User: An isoleucine on a strand, with glutamates nearby, marks this site on the HicB-like antitoxin of toxin-antitoxin system domain-containing protein from Sutterellaceae.

The target is: MRYPVAVWVENGAYSAEVPDLPGVITEADSIEELETMVQDAASGWMECELDDGRAIPSPTCIENYLSDEDYQDCTWMLVDIDMSKLSDKTERLNICLPSRALRRLDLLAAKSGESRSGFLAKTIYSLNG

The starting nanobody is: QWQLVESGGGLVQAGGSLRLSCTASGFTSSDYVMGWYRQTAGNEREWVAFIRLEGRTRYADSVKGRFTISRDNAKNTVYLQMNSLKPEDTAVYYCAAYDPRYGAGSRSTSYWGQGTPVTVSS

Backbone model:
Amino acid sequence: MRYPVAVWVENGAYSAEVPDLPGVITEADSIEELETMVQDAASGWMECELDDGRAIPSPTCIENYLSDEDYQDCTWMLVDIDMSKLSDKTERLNICLPSRALRRLDLLAAKSGESRSGFLAKTIYSLNG
Amino acid sequence: QWQLVESGGGLVQAGGSLRLSCTASGFTSSDYVMGWYRQTAGNEREWVAFIRLEGRTRYADSVKGRFTISRDNAKNTVYLQMNSLKPEDTAVYYCAAYDPRYGAGSRSTSYWGQGTPVTVSS
């Protein structure tokens, strides 16, 4: 299903919101990365809605938002979200870390070119228990 | 340690107002998308509002025009001003922090406070 995505370029980054999927927000350093980040964020949002027993809102037309003050200054793109790929392959959780540990984690993940979660999983697999 | 502490909930008559506060500790809230969610007697946690790093705000249709989210970065605090309250606004309100550069979807990767109950009587 193809969703309209509102895009802003601010502070050297691309910001995105999906108006038909309220609360789907993400950010990337390039338009190519932004599409992937939107697909990931929308998939996670949809999985949460389905887990709660709610239906996924259908995409609407960009025209519905042209008079909306919230979206007056954006560029629009269409992003395809493949709902058949919402299968459960990873678990999502919230965790608390000491600030120094979190800063160290983000530094190491960035040096490796990996996401925070990708770096954690790789590191955990390399540890002897 | 990261903490989000909500306050300002309580009992209020329909048509009244409340202001909820969410104070962050252990991190700088202005580096994150901050938001409010609520969980009603129907057992669904639903999105209410968010404020982005750059100050852009968004609201669920059910609260648009009645609720206002704001941020005081000097106090590391986010507010939800709730006006013209209705009985269907009765819920436990949760503050959330989300890094839009990481993870899948704000709800699935948000850090949550413990919640503050709001009851709106008719």

How do they meet?

Expert: All structures and outcomes here are computed, with nothing measured. Numbering runs sequentially along each chain. The binder's Val33, Phe50 and Tyr98 surround target Ile25. CDR2 arginines pair with target Glu10 and Glu17, while CDR3 runs from the strand to a helix bearing target Glu49 and Asp52.

User: What happens with binder substitutions Asp31 to Ser, Leu53 to Pro and Ala104 to Gly?

Expert: Computed binding goes up, and this variant becomes the template for further substitutions. In CDR3, Ala104 only grazes target Ala41, whereas Gly104 makes a backbone hydrogen bond to target Asp40, perhaps through added flexibility. Positions 31 and 53 make no steady contact, but could share the credit.

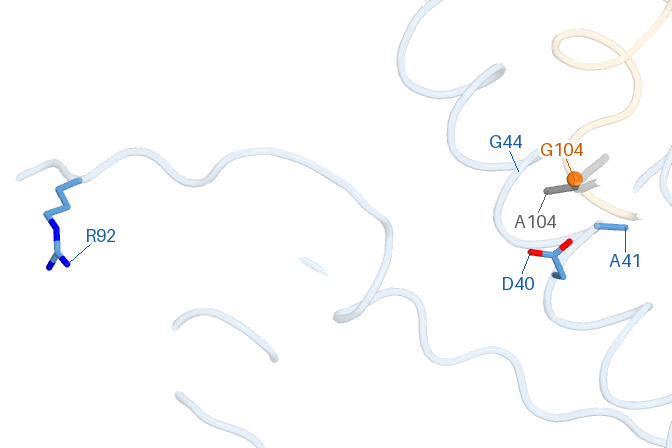
Ala104 to Gly near target Asp40 and Ala41, with the old side chain gray, the new orange and target residues blue. The close-ups each come from a single predicted structure, whose polar contacts are dashed; a bond that most other predictions lack is treated as absent in the text.

User: Next, Val33 to Ile, Ser106 to Asp and Arg107 to Tyr?

Expert: This is a far poorer predicted binder, with no reliable placement. In the template, Ser106 hydrogen-bonds to target Gly23's backbone and Arg107 pairs with target Glu49 and Asp52. A more negative loop may suit that acidic helix badly.

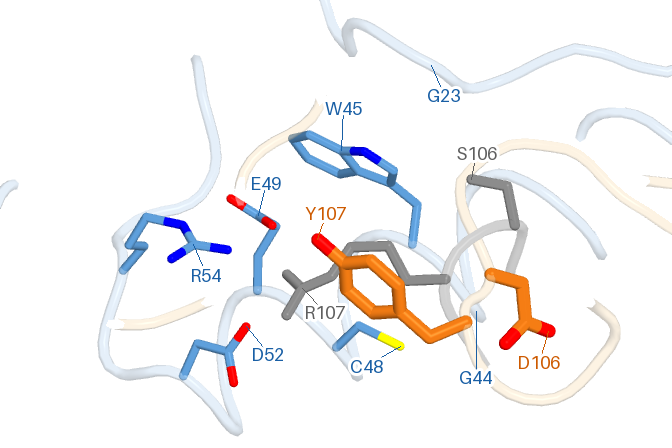
Arg107 to Tyr and Ser106 to Asp near target Gly23, Glu49 and Asp52.

User: And Gly103 to Ala with Ser106 to Asp and Arg107 to Tyr?

Expert: Computed binding goes down. Asp106 leaves target Gly23 for Gly44, and Tyr107 replaces arginine's salt bridges with a hydrogen bond to target Asp52, possibly a weaker substitute. Ala103 makes little contact.

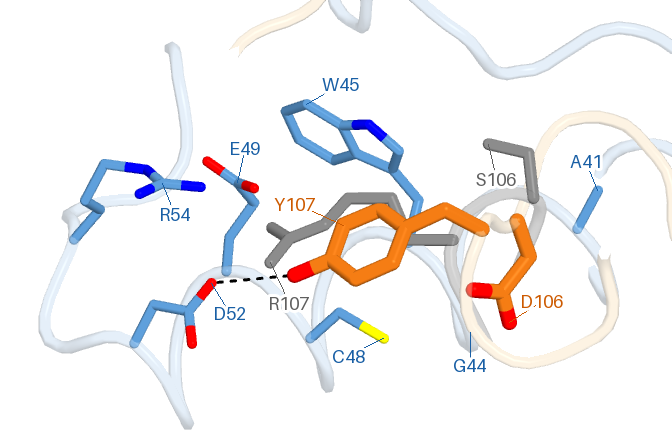
Arg107 to Tyr and Ser106 to Asp beside target Gly44, Cys48 and Asp52.

User: What about Glu54 to Arg with Arg107 to Tyr?

Expert: The pair is expected to reduce affinity sharply. Binder position 54 turns repulsion from target Glu27 into a salt bridge, but Tyr107, lying against target Trp45 and Cys48, forfeits the helix salt bridges. Gly104's hydrogen bond also disappears, so losses may outweigh gains.

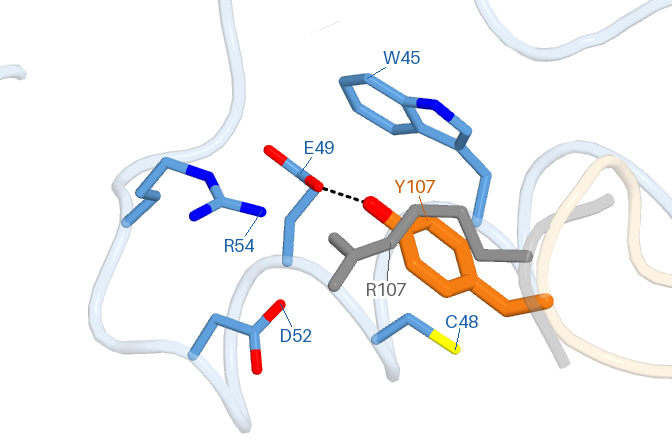
Arg107 to Tyr with target Trp45, Cys48 and Glu49.

User: How do Arg58 to Tyr, Arg101 to Lys and Ser108 to Asp fare?

Expert: Computed binding falls steeply, and no dependable complex emerges. The template's Arg58 bridges target Glu17 and Asp70, and losing its charge is one plausible cause. Lys101 retains the charge that pairs with target Glu27.

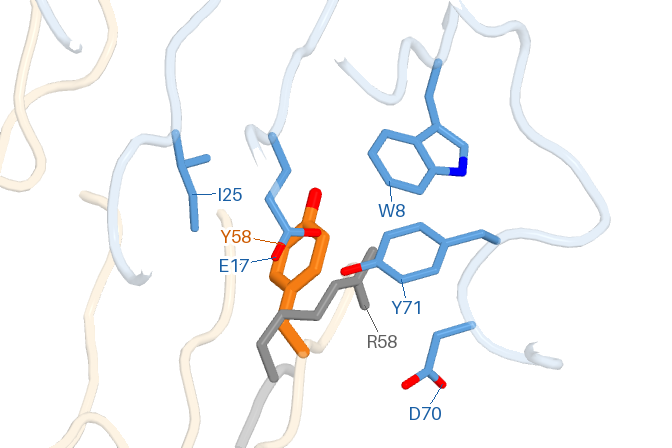
Arg58 to Tyr near target Glu17, Asp70 and Tyr71.

User: Tyr102 to Arg with Arg107 to Tyr?

Expert: Predicted affinity is about unchanged, and the template stays. Position 102 remains marginal, while Tyr107 keeps contact with target Cys48 without the salt bridges. Those bridges therefore seem dispensable here, unless the charge of Arg102 compensates.

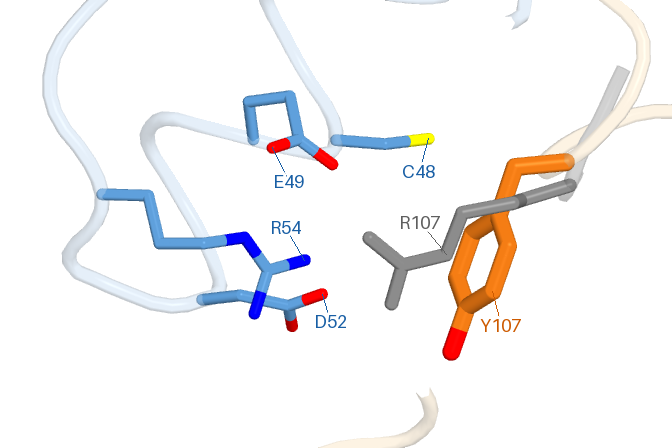
Arg107 to Tyr beside target Cys48, Glu49 and Asp52.

User: What follows from Arg56 to Phe, Thr57 to Ile and Pro100 to His?

Expert: A much poorer predicted binder, whose placement is uncertain. Phenylalanine cannot reproduce Arg56's salt bridge to target Glu10. Pro100 may also hold CDR3 in shape for its backbone hydrogen bond with target Glu27.

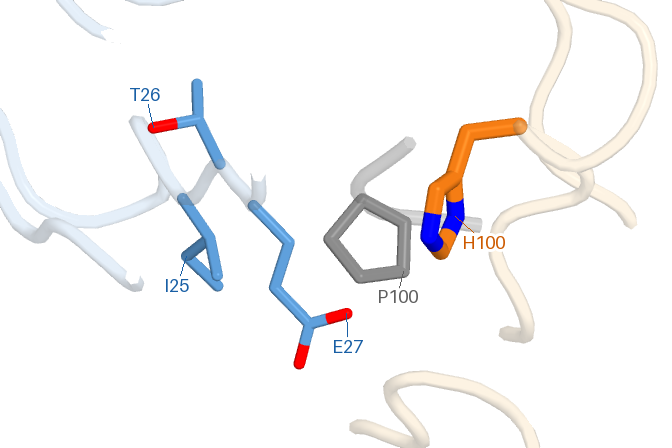
Pro100 to His, laid onto the earlier design's pose, near target Ile25, Thr26 and Glu27.

User: And Val33 to Trp, Pro100 to Tyr and Gly103 to His?

Expert: These are expected to reduce affinity greatly, and they yield no trustworthy pose. Val33 and Pro100 both rest against target Ile25 in the template, so large rings may crowd that strand.

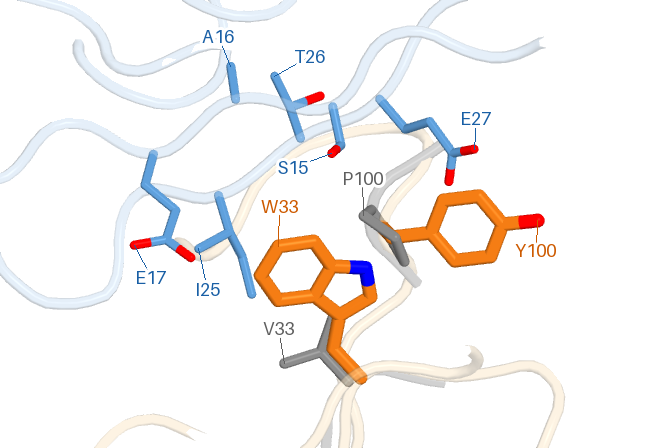
Pro100 to Tyr and Val33 to Trp around target Ile25, Thr26 and Glu27.

User: What about Arg52 to Thr with Tyr102 to Asn?

Expert: This variant is expected to enhance affinity and becomes the template. In CDR2, Arg52 pairs with target Glu17, whereas the smaller Thr52 nestles against target Ile25. Binder Arg56 switches from target Glu10 to Glu17 and Ser15, perhaps using the vacated space, and Arg58 gains a hydrogen bond to target Tyr71. Asn102 only brushes target Met37, though neither substitution is tested alone.

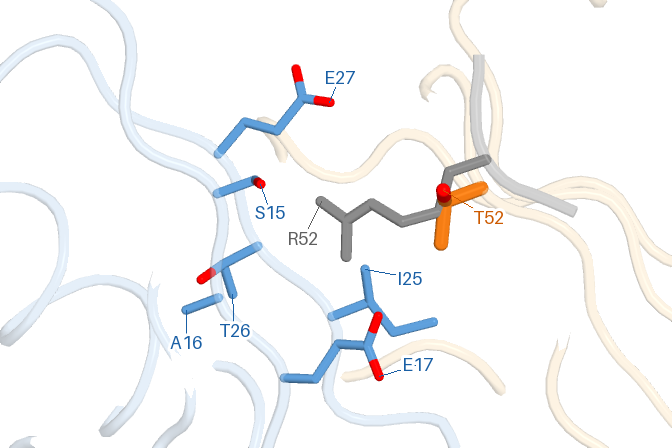
Arg52 to Thr with target Ser15, Glu17 and Ile25.

User: Next, Val33 to Ile and Glu54 to Arg?

Expert: Computed binding goes down sharply. Ile33 in CDR1 still meets target Ile25, and the new arginine pairs with target Glu10, so the contacts do not explain the loss.

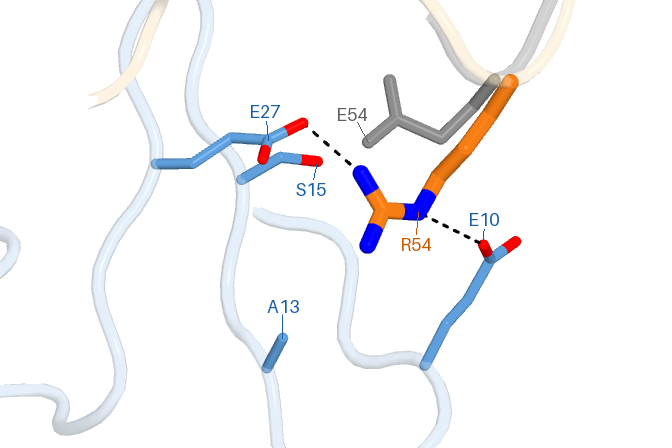
Glu54 to Arg near target Glu10 and Glu27.

User: Glu54 to Arg, Arg107 to Tyr and Thr109 to Tyr?

Expert: That makes a poorer predicted binder. A new salt bridge to target Glu10 may not offset losing those of Arg107, along with Ser106's hydrogen bond. Position 109 has no steady contact either way.

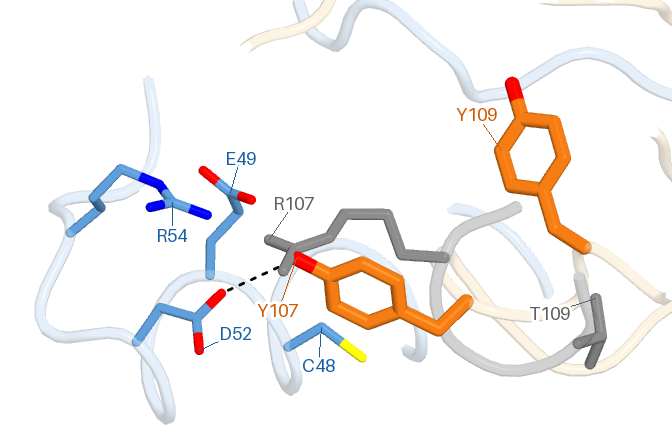
Arg107 to Tyr and Thr109 to Tyr with target Cys48, Glu49 and Asp52.

User: How about just Val33 to Ile and Arg107 to Tyr?

Expert: Predicted affinity drops greatly. Tyr107 lies against target Trp45 and Cys48, and Ser106 releases target Gly23. Because Tyr107 is tolerated alongside Arg102 on the earlier template, suspicion falls on Ile33's extra bulk against target Ile25.

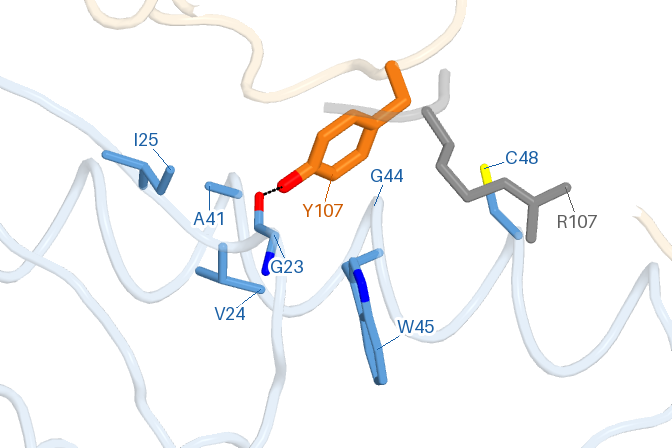
Arg107 to Tyr near target Gly23, Trp45 and Cys48.

User: What do Phe50 to Leu, Tyr98 to Met and Pro100 to Met do?

Expert: They are expected to reduce affinity. Leu50 still reaches target Ile25, but Met98 lacks the hydroxyl that bonds to its backbone, and Met100 trades backbone pairing with target Glu27 for a bond to Thr26. The hold on the strand may loosen.

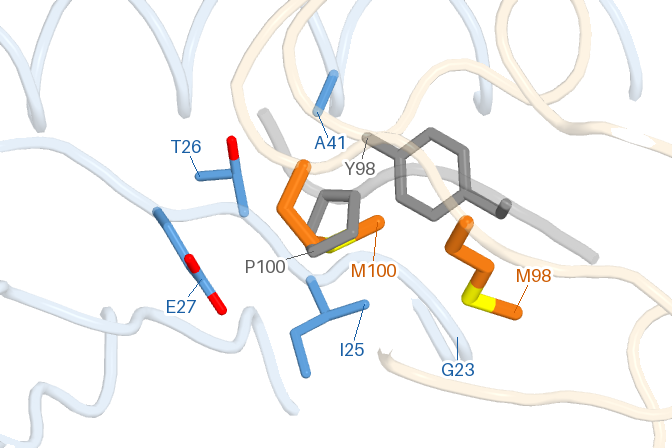
Pro100 to Met and Tyr98 to Met along target Ile25, Thr26 and Glu27.

User: And Val33 to Ile, Gly103 to Ala and Arg107 to Tyr?

Expert: The result is a far poorer predicted binder. Ala103, like glycine, only skims target Met37 and Asp40. Arg107's salt bridges and Ser106's hydrogen bond vanish, as they do without Ala103, suggesting the other substitutions are responsible.

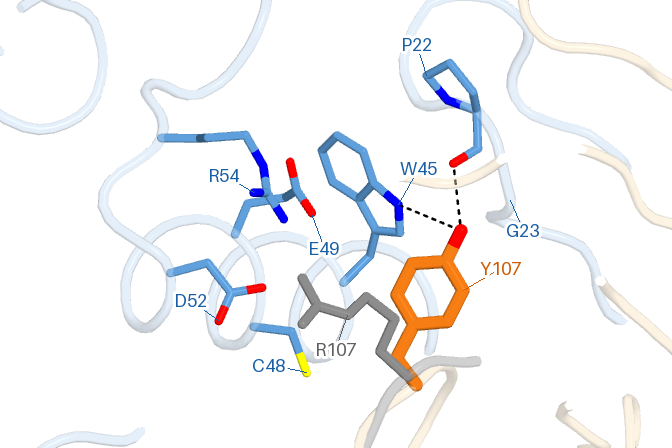
Arg107 to Tyr beside target Trp45, Cys48 and Asp52.

User: Glu54 to Arg, Tyr98 to Arg and Arg107 to Tyr?

Expert: Computed binding declines. Binder Arg54 pairs with target Glu10 and Glu27, and Arg98 keeps tyrosine's bond to target Ile25 while adding one to Gly23. These gains apparently fail to cover the contacts lost at binder positions 106 and 107.

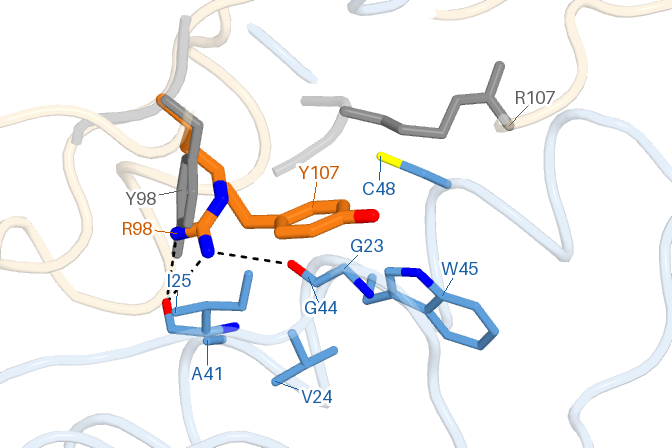
Arg107 to Tyr and Tyr98 to Arg near target Gly23, Ile25 and Cys48, with the old binder laid onto the new pose.

User: What of Tyr98 to Gly, Arg101 to Asn and Ser106 to Tyr?

Expert: A large reduction in affinity is expected. Gly98 loses the bond to target Ile25, and Asn101 the salt bridges to target Glu27 and Asp29. Tyr106 reaches target Cys48 and Asp52, possibly displacing Arg107, whose bridges also disappear.

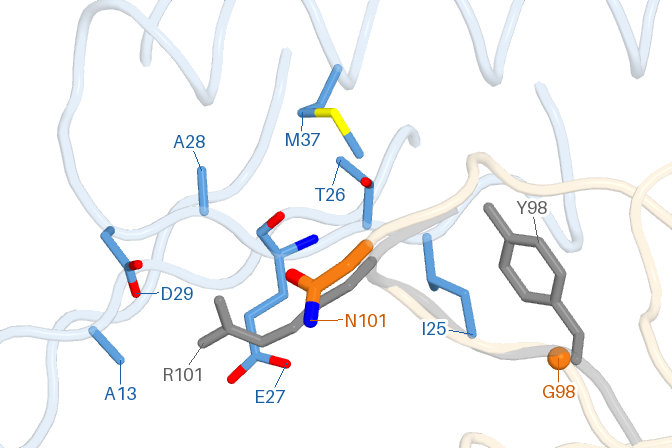
Arg101 to Asn and Tyr98 to Gly with target Ile25, Glu27 and Asp29.

User: Thr57 to Arg with Arg58 to Ile?

Expert: Computed binding goes far down. Ile58 touches target Glu17 and Ile25 but gives up arginine's polar network with target Glu17, Asp70 and Tyr71. Arg57 finds no steady partner, suggesting that the charge must be precisely placed.

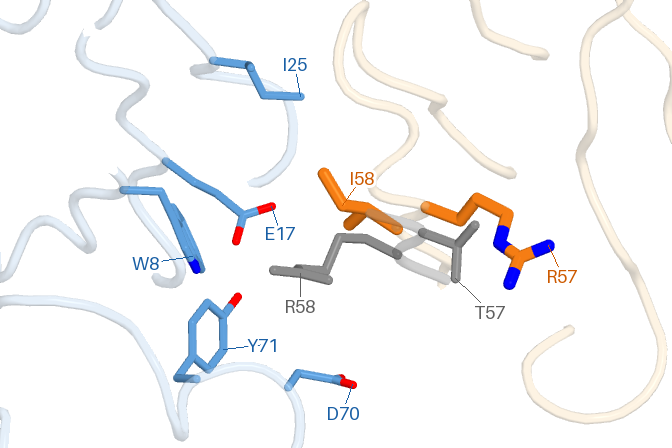
Arg58 to Ile and Thr57 to Arg near target Glu17, Asp70 and Tyr71.

User: And Glu54 to Ala, Arg56 to Lys and Gly104 to Thr?

Expert: This variant is a poorer predicted binder. Ala54 removes a charge repulsion, but Lys56 pairs with target Glu10 instead of engaging Ser15 and Glu17, which arginine's broader head may span better. Position 104 makes only slight contact either way.

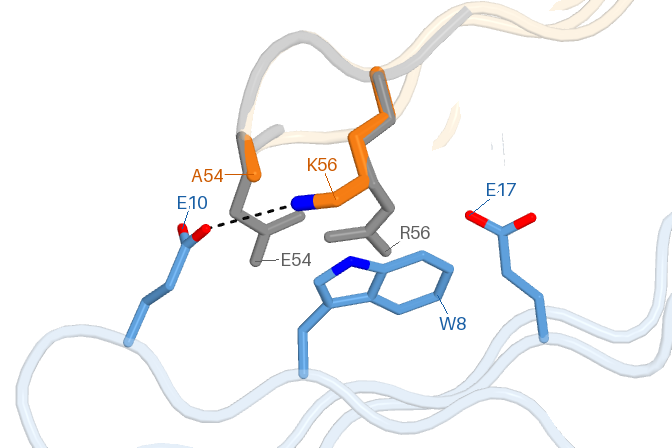
Arg56 to Lys and Glu54 to Ala near target Trp8, Glu10 and Glu17, with the old binder laid onto the new pose.

User: Which design is best overall?

Expert: The template carrying Asp31 to Ser, Arg52 to Thr, Leu53 to Pro, Tyr102 to Asn and Ala104 to Gly. It is a far better predicted binder than the start, with a moderately confident interface.

Its sequence is: QWQLVESGGGLVQAGGSLRLSCTASGFTSSSYVMGWYRQTAGNEREWVAFITPEGRTRYADSVKGRFTISRDNAKNTVYLQMNSLKPEDTAVYYCAAYDPRNGGGSRSTSYWGQGTPVTVSS

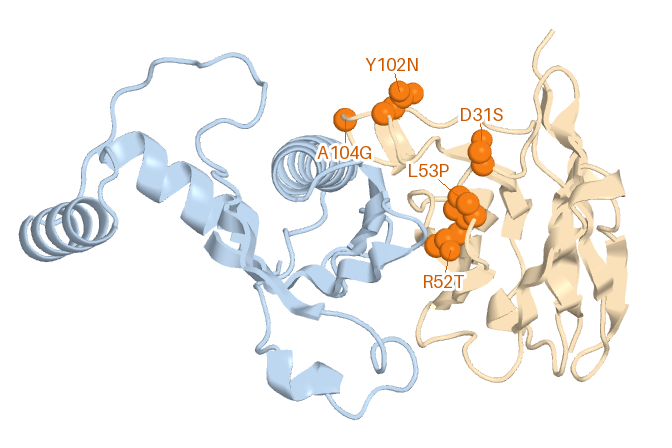
The whole final complex, with the target pale blue, the binder pale orange and side chains that differ from the start as orange spheres.

User: What does this target want from a binder?

Expert: The predictions favor a snug fit around target Ile25, from compact Val33 and Thr52 and aromatic Phe50, with Tyr98, Pro100 and Ser106 hydrogen-bonding to the target's backbone. Around that core, they favor binder arginines facing acids: Arg56 and Arg58 at target Glu17 and Asp70, Arg101 at target Glu27 and Asp29, and, less certainly, Arg107 at the helix.

They disfavor enlarging binder position 33, replacing Pro100 or removing the charge at 58. Arginine at binder position 54 accompanies no improvement despite its new salt bridges. Since every variant combines substitutions, each of these preferences remains an inference.